A single tryptophan, lying in a helix, was the most distinctive residue of the site examined on the target, a GyrI-like small molecule binding domain-containing protein from Spirosoma. The binder was an antibody Fv, numbered here sequentially along each chain. All structures were modelled, and every effect on binding was judged from the computed interface rather than measured.

Target: MYIERDKYDQLPFAIQTGALQLWGTLLASYQQANELHQLYQFNDFLAELHYNQQQQVVGISTFPVLIN

Starting design: VH: EVQLVESGGGLVQPGGSLRLSCEASEIKIEDYVMNWVRQAPGKGLEWVSIIDQAGNIYYADSVKGRFTISRDNSKNTMYLQMNSLRAEDTAVYYCARDLIVFIFDFWGQGTLVTVSS VL: QSVLTQPPSVSAAPGQKVTISCSGSSSDDDDLVVSWYQQLPGTAPKLLIYDNNKRLSGIPDRFSGSKSGTSATLGITGLQTGDEADYYCGTIEVLAIRAVFGGGTKLTVL

Backbone model:
């Protein structure tokens, strides 16, 4: 499934989350301030899921993959 | 055992209104993405509307401006308010739980809406 | 909006294998994502397969899904009389924020 980053950023939150879980590649899971974060690669960008302590997704941030 | 029970179907004249209900048991409806899907008699399936956990709402083009999806978390119930009904709205209406991104892993039994003069 | 085309009917004898096709009209073959539903007479649809080939927990492995190009296929082996039903494929139009279903295929077990 290919979705460019700027289109992805405009999708409803549930669809953004579901797309990462279904078609993304989980790169890392980590804790920050006792809350779970997951970093995915999706297509040509990165997406970070932020979970609250009830394990509900409360935020998504996307970052371009930059070749420096 | 999870159950979804639709109700509120019936016979209505064109231009009329109905409100459908979908009551859930063994799950909290607020924790899931929920959908309405309909099936005209002897025909295939047609997606109608979606409501997500944050309350974001989307509709099929055929019902935009006429139908309103909502939920009441205290009653564990989803609703479909159908206004300005047309003959082509005649169908069995199912509520469906969304597993992930428009994939419907659990369905109610359906409720029949007949729009006829 | 995408159009999913299914044959109107297929038939086979008990114990045999049958396949049901679902053809999309999308120009991007890599974006086709298909789910399969079984609807027994007088009942609600039941999810069998999602994401082209992922079987829902509790579905027997004689049901399988695959995708090739713009076409998806549901395979049913060891056909039983209880498999007689209507079968629907569904796809996701992510950017349009909607689901689309095929017209359905009636399976008859003779």
């Amino acid at each position: 499934m290919y979705i460019e980053r700027d289109k992805y950023d405009q999708l409803p939150f549930a669809i953004q989350t579901g797309a990462l879980q279904l078609w993304g590649t989980l790169l890392a899971s980590y804790q920050q301030a006792n809350e779970l974060h997951q970093l995915y690669q999706f297509n040509d960008f990165l997406a970070e899921l932020h979970y609250n302590q009830q394990q509900q997704v409360v935020g998504i941030s996307t970052f371009p993959v930059l070749i420096n | 055992e999870v159950q979804l029970v639709e109700s509120g179907g019936g016979l209505v004249q064109p231009g009329g209104s109905l409100r459908l209900s979908c009551e859930a048991s063994e799950i909290k409806i607020e924790d899931y993405v929920m959908n309405w899907v309909r099936q005209a008699p002897g025909k295939g399936l047609e997606w109608v509307s979606i409501i997500d956990q944050a309350g974001n709402i989307y509709y099929a083009d055929s019902v935009k401006g006429r139908f309103t999806i909502s939920r009441d978390n205290s009653k564990n119930t989803m609703y479909l308010q159908m206004n300005s009904l047309r003959a082509e709205d005649t169908a069995v209406y199912y509520c469906a739980r969304d597993l992930i991104v428009f994939i419907f892993d659990f369905w109610g039994q359906g409720t029949l809406v007949t729009v006829s003069s | 909006q995408s159009v999913l085309t299914q044959p109107p009917s297929v038939s086979a004898a008990p114990g045999q294998k049958v396949t049901i096709s679902c053809s999309g009209s999308s120009s991007d073959d890599d974006d086709l994502v298909v789910s399969w539903y079984q609807q027994l007479p007088g009942t609600a649809p039941k999810l069998l397969i999602y994401d082209n080939n992922k079987r829902l927990s509790g579905i027997p492995d004689r049901f399988s899904g695959s995708k090739s190009g713009t076409s998806a296929t549901l395979g049913i082996t060891g056909l039983q009389t209880g498999d007689e039903a209507d079968y629907y494929c569904g796809t996701i139009e992510v950017l349009a924020i909607r689901a689309v279903f095929g017209g359905g295929t009636k399976l008859t077990v003779l």

In the starting model, VL covered the target's Trp23 and N-terminal residues, while VH lay against Pro12, Ala14 and the helical face bearing Gly18, Gln21 and Leu22. Each mutant was built on and compared with the best design so far, termed the template. Residues prefixed VH or VL belong to the antibody, and all others to the target.

## Mutant 1: VL I97M

VL Ile97, in CDR-L3, packed against Pro12 and Ile15. Its replacement by methionine was predicted to be severely damaging, and no reliable complex was obtained. Since both residues are hydrophobic, shape probably mattered: a compact, branched side chain may fit here better than a long, flexible one.

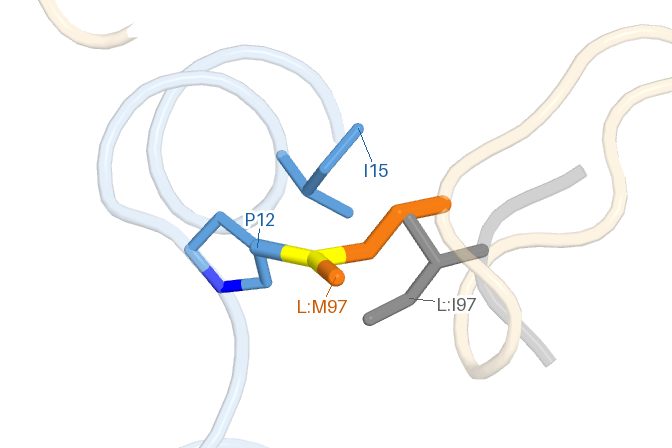
VL I97M beside Pro12 and Ile15, with the old side chain in gray, the new one in orange and target residues in blue. Throughout, dashed lines are the polar contacts of just the one model drawn; the description keeps to bonds found in a majority of the models.

## Mutant 2: VL V33F

VL Val33, in CDR-L1, rested on Trp23. The change to phenylalanine was predicted to be harmless but no more than that. The ring kept the tryptophan contact and also reached Met1, suggesting that this edge had room for a larger hydrophobe but little to gain from it. The template was retained.

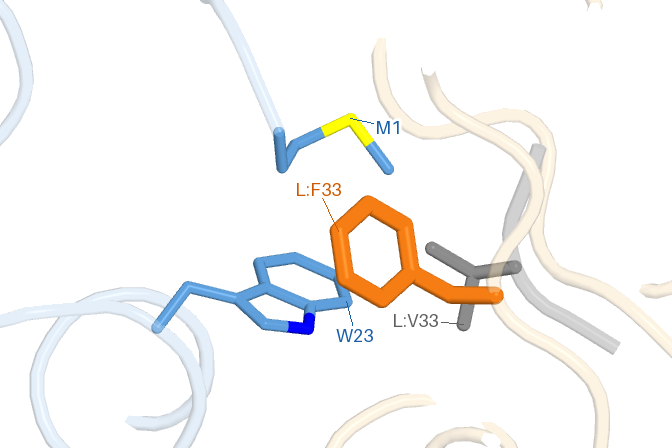
VL V33F with Met1 and Trp23.

## Mutant 3: VH I100V, VL D31S/V94Y

VH Ile100 lay on Gly18, Gln21 and Leu22. VL Asp31 touched Met1 and hydrogen-bonded to the Tyr2 backbone, and VL Val94 sat among Met1, Ile3, Leu11 and Trp23. The mutant ranked far worse, and its placement on the target was uncertain. Tyrosine may have crowded the hydrophobic cluster around VL Val94, although its effect could not be separated from the shortening of the other side chains.

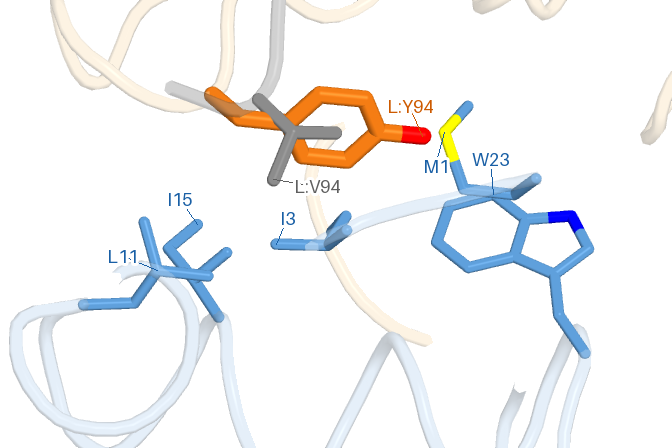
VL V94Y among Met1, Ile3, Leu11, Ile15 and Trp23.

## Mutant 4: VH F102Y, VL Y50R/D51H

VH Phe102 only grazed Ile15. VL Tyr50 and VL Asp51 both contacted Leu22, and the aspartate also hydrogen-bonded to Trp23. Together, the changes were expected to hurt binding.

VH Tyr102 remained marginal, VL Arg50 found no stable partner, and VL His51 kept Leu22 without the hydrogen bond. VH gained contacts with Ala14 and Gln56, whereas VL lost its hold on Tyr2, Ile3 and Leu11. Poorer packing by VL was a plausible cause, though no individual change could be blamed.

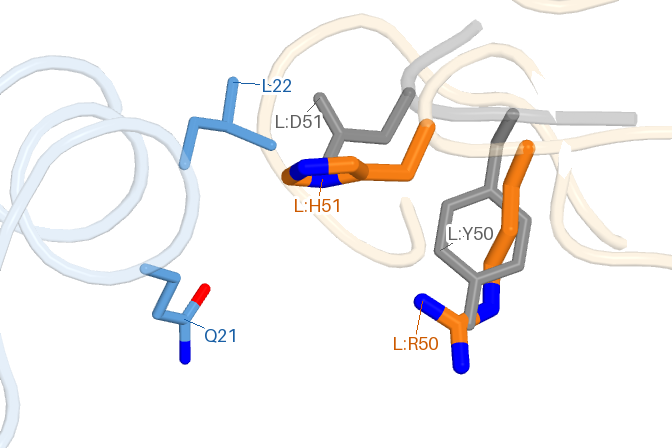
VL Y50R/D51H near Gln21 and Leu22, with the old binder overlaid on the new pose.

## Mutant 5: VH I100E

Here VH Ile100, which covered Gly18, Gln21 and Leu22 from CDR-H3, was changed alone. Glutamate was predicted to weaken binding greatly, leaving no credible docked arrangement. A carboxylate pressed against glycine and leucine would shed water without meeting a compensating charge, which probably explained the penalty.

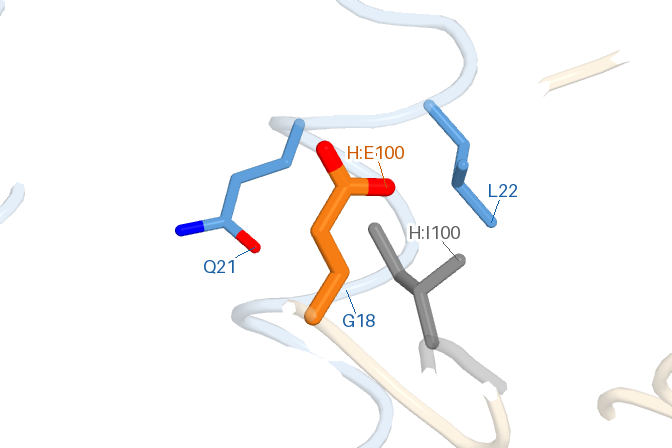
VH I100E against Gly18, Gln21 and Leu22.

## Mutant 6: VH D52Y

VH Asp52, in CDR-H2, sat against Ala14. With tyrosine in its place, the design ranked far worse and could not be docked with confidence. Alanine's small side chain lets a partner approach the helix closely, and an aromatic ring was probably too large for that gap.

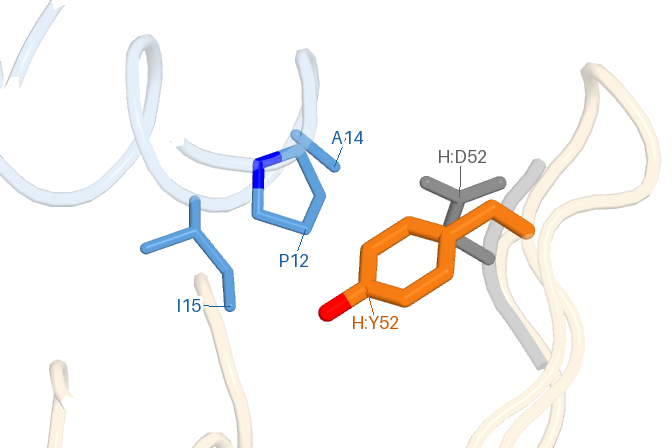
VH D52Y near Pro12, Ala14 and Ile15.

## Mutant 7: VH D52V/Y58L, VL D31L

These changes placed aliphatic residues at VH Asp52, which touched Ala14, VH Tyr58, which lay on Pro12, and VL Asp31, which met Met1 and Tyr2. The combination was predicted to be very harmful, and no dependable pose emerged. Aromatic rings pack well on proline, so losing the tyrosine may have contributed, as may losing either carboxylate.

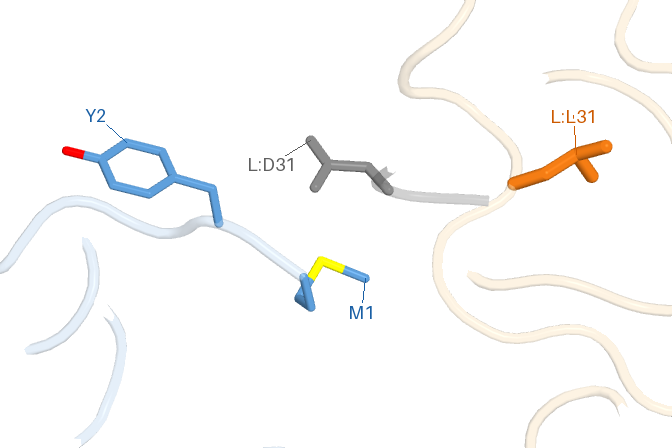
VL D31L near Met1 and Tyr2, with the mutant superposed on the template's pose.

## Mutant 8: VH V101W, VL I92Y/V94Y

VH Val101 contacted Gly18, VL Ile92 contacted Trp23, and VL Val94 occupied the cluster of Met1, Ile3, Leu11 and Trp23. Making them all aromatic was expected to hurt badly. The model offered no trustworthy complex, consistent with too much bulk at an already close interface.

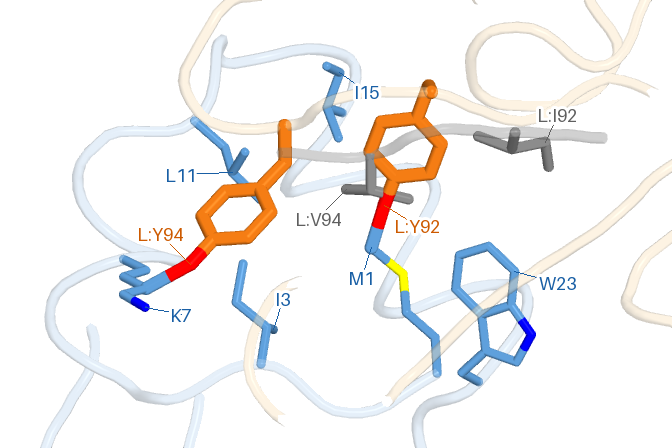
VL I92Y/V94Y with Met1, Ile3, Lys7, Leu11, Ile15 and Trp23.

## Mutant 9: VH I100T, VL Y50W/L95D

VH Ile100 spanned Gly18, Gln21 and Leu22, VL Tyr50 touched Leu22, and VL Leu95 only brushed Ile3, Lys7 and Leu11. The set was predicted to be tolerated, ranking about level with the template, which was kept.

VH Thr100 retained Leu22 and hydrogen-bonded to Gln21, VL Asp95 formed a salt bridge with Lys7, and VL Trp50 made no lasting contact. The polar gains may have offset the lost packing. Unlike glutamate, threonine at VH 100 was uncharged and kept isoleucine's branching.

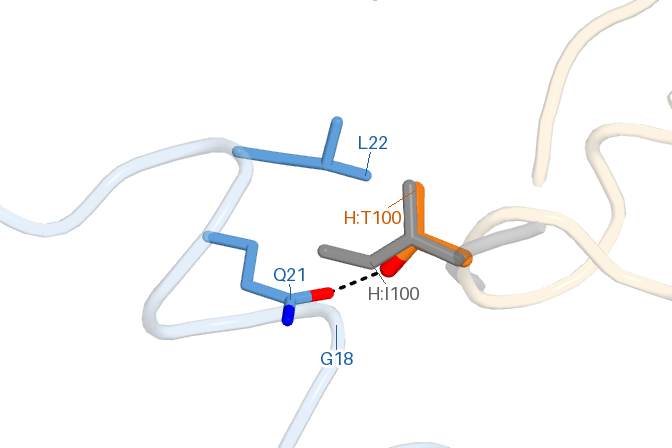
VH I100T with Gly18, Gln21 and Leu22, the old binder being overlaid on the new pose.

## Mutant 10: VL D31M

VL Asp31 contacted Met1 and the Tyr2 backbone. Methionine left predicted binding essentially unchanged and was not adopted. It still packed on Met1 but gave up the hydrogen bond, so the aspartate appeared dispensable. Elsewhere, VL lost contacts with Ile3 and Trp23 while VH gained others with Ala14 and Gln56, perhaps an even exchange.

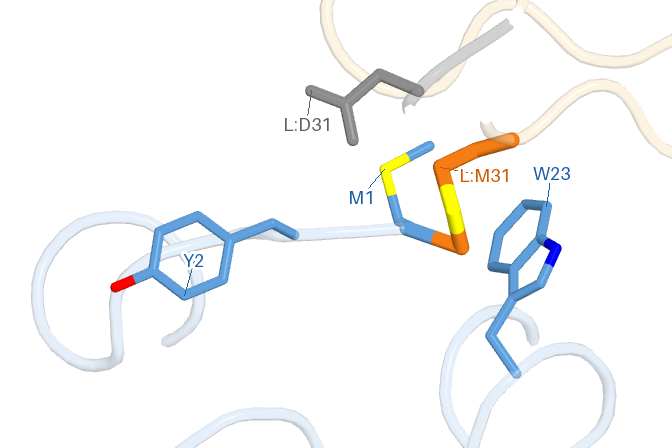
VL D31M with Met1, Tyr2 and Trp23.

## Mutant 11: VL V33Y/D51N/V94N

All these positions bordered Trp23: VL Val33 packed on it, VL Asp51 hydrogen-bonded to it beside Leu22, and VL Val94 touched it along with Met1, Ile3 and Leu11. A large weakening of binding was predicted, with no well-defined pose. As VL 33 had already accepted a ring, a polar amide in the hydrophobic cluster at VL 94 was a likelier cause, though it was never tested alone.

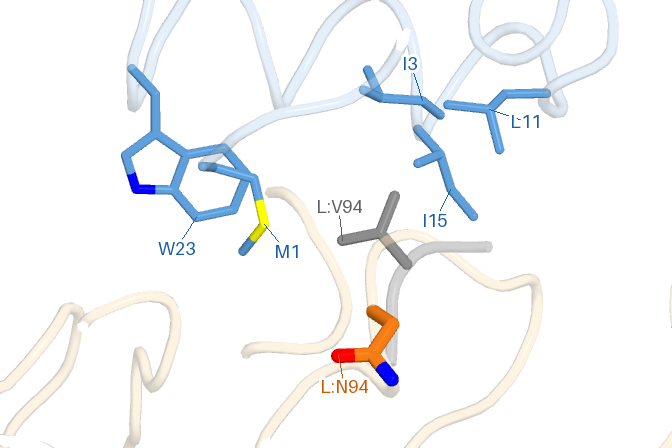
VL V94N among Met1, Ile3, Leu11, Ile15 and Trp23.

## Mutant 12: VH A54R

VH Ala54, in CDR-H2, had no consistent contact with the target. Arginine was predicted to strengthen binding, and this mutant became the template.

VH Arg54 packed on Phe13 and hydrogen-bonded to the backbone of Val58, in a strand. Arginine suits such a site because its long side chain can lie along a ring while its tip donates to a carbonyl. Nearby, VH Asp52 gained hydrogen bonds to the backbone of Phe13 and Ala14, and VH Val33 met Ala14. These additions apparently outweighed the loss of the VL hydrogen bonds to Tyr2 and Trp23 and of the contact between VL Ile92 and Trp23.

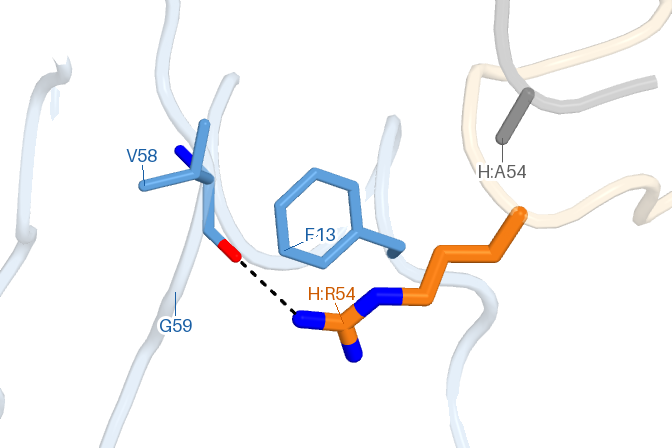
VH A54R with Phe13, Val58 and Gly59.

## Mutant 13: VH I103L

In the new template, VH Ile103 of CDR-H3 packed against Leu22. Its isomer leucine ranked far worse. VH Leu103 scarcely reached Leu22, and VH Val33 and VH Asp52 lost their respective packing on Ala14 and backbone hydrogen bonds, although VL recovered contacts with Leu11, Leu22 and Trp23. Moving the branch point may have been enough to unseat VH.

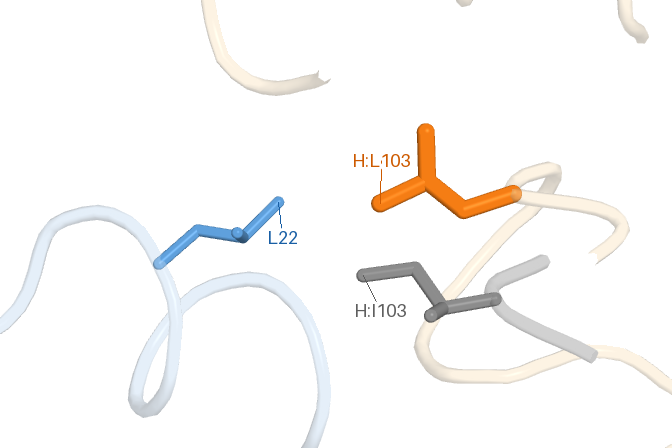
VH I103L beside Leu22.

## Mutant 14: VH D31S/R54E, VL I97M

VH Asp31 touched Gln56, VH Arg54 engaged Phe13 and Val58, and VL Ile97 lay on Pro12 and Ile15. Changing them together was predicted to be highly damaging, and the complex could not be modelled reliably. VL I97M had been harmful alone in the earlier template and may have sufficed. Glutamate, moreover, could not replace arginine as a donor to a backbone carbonyl.

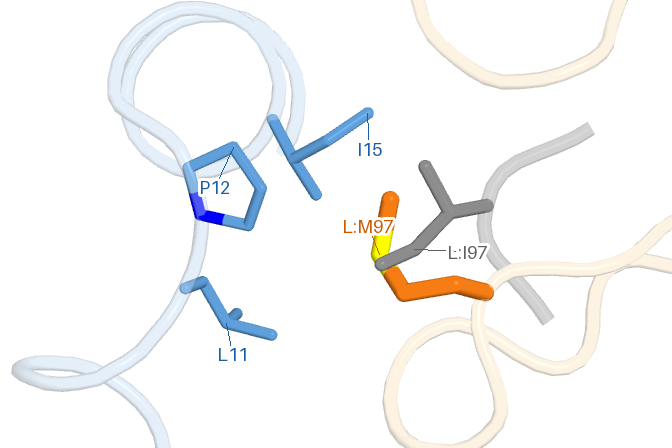
VL I97M near Leu11, Pro12 and Ile15.

## Mutant 15: VL L95G

VL Leu95, in CDR-L3, now packed on Ile3. Removing its side chain was expected to hurt. Glycine made no sustained contact, and renewed packing of VL Ile92 on Trp23 did not compensate. Aspartate had been tolerated here in combination, so the position seemed to need some side chain able to engage the target, whether hydrophobic or charged. Glycine may also have loosened the loop.

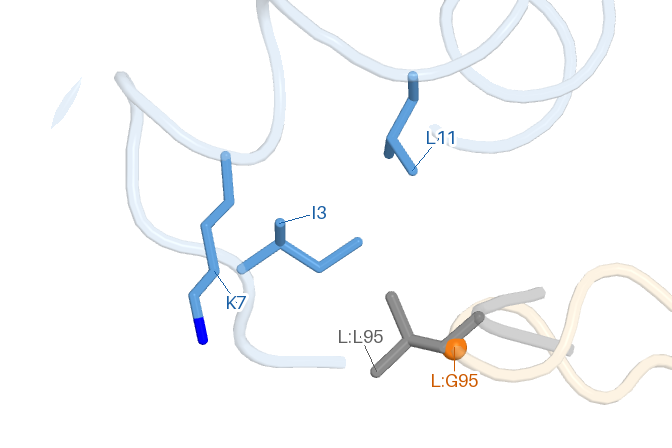
VL L95G near Ile3, Lys7 and Leu11.

## Mutant 16: VH G55D/D105E, VL D31G

Neither VH Gly55 nor VH Asp105 contacted the target steadily. VL Asp31 now packed on Met1 and bonded to its backbone, while its own backbone hydrogen-bonded to Trp23. The combination was predicted to be advantageous and was carried forward as the template.

VL Gly31 kept only the bond to Trp23, and the new VH residues stayed out of contact. VL Leu95 gained Lys7, while VH Val101 lost Gly18. These contacts did not explain the improvement, and no single change could be credited.

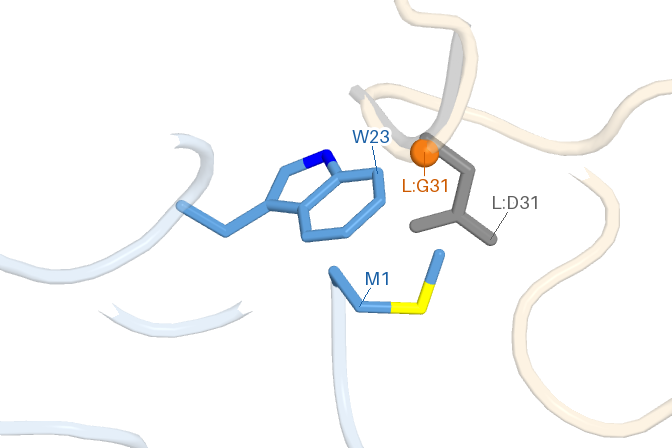
VL D31G with Met1 and Trp23.

## Mutant 17: VH Q53M/R54S/V101M

VH Gln53 and VH Arg54 both lay on Phe13, the arginine also bonding to Val58, and VH Val101 packed on Ala14 and Ile15. This mutant ranked far worse than the template.

VH Met101 spread over Ile15, Gly18, Ala19 and Trp23, and VL regained contacts with Leu11 and Trp23. However, VH Met53 left the target, VH Ser54 hardly reached Phe13, and neighbouring VH residues lost packing on Ala14 and Gln56 and the hydrogen bond to Phe13. Wider hydrophobic contact apparently could not replace the CDR-H2 network.

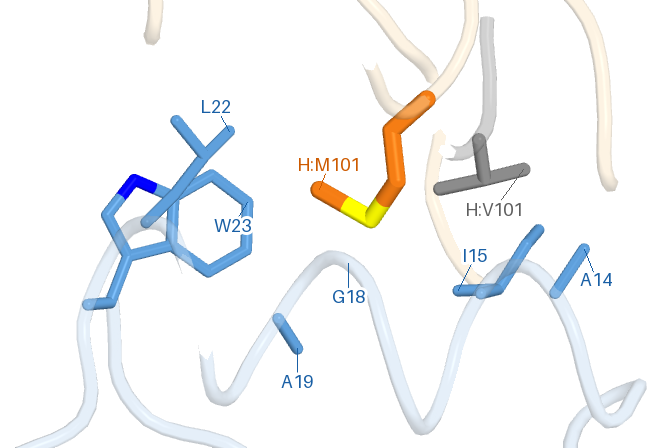
VH V101M with Ala14, Ile15, Gly18, Ala19, Leu22 and Trp23.

## Requirements of the site

The best design was mutant 16, carrying VH A54R/G55D/D105E and VL D31G. It ranked far better than the starting design, and its interface was predicted with confidence.

Final design: VH: EVQLVESGGGLVQPGGSLRLSCEASEIKIEDYVMNWVRQAPGKGLEWVSIIDQRDNIYYADSVKGRFTISRDNSKNTMYLQMNSLRAEDTAVYYCARDLIVFIFEFWGQGTLVTVSS VL: QSVLTQPPSVSAAPGQKVTISCSGSSSDDDGLVVSWYQQLPGTAPKLLIYDNNKRLSGIPDRFSGSKSGTSATLGITGLQTGDEADYYCGTIEVLAIRAVFGGGTKLTVL

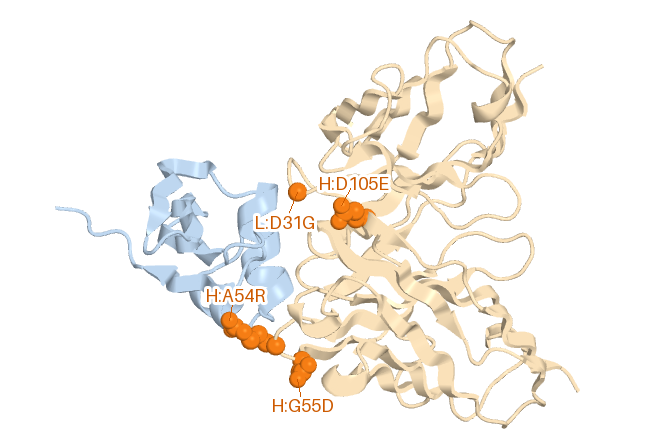
The final complex, with the target in pale blue, the binder in pale orange and side chains differing from the start as orange spheres.

The predictions favored a polar anchor in CDR-H2: arginine at VH 54 to reach Phe13 and the Val58 backbone, and a small acceptor, aspartate, at VH 52 for the backbone of Phe13 and Ala14. Beside this, they favored compact, branched side chains, with isoleucine at VL 97 on Pro12 and Ile15, isoleucine at VH 103 on Leu22, and an uncharged residue at VH 100 against the helix. Valine at VL 94, on Met1 and Trp23, and tyrosine at VH 58, on Pro12, also appeared worth keeping, although both were changed only in combination.

VL 31 and VL 33 were more permissive, and VL 95 favored a side chain able to reach Ile3 or Lys7. The predictions argued against negative charge at VH 100, aromatic bulk at VH 52 and probably VL 94, and even conservative replacement of the isoleucines at VL 97 and VH 103.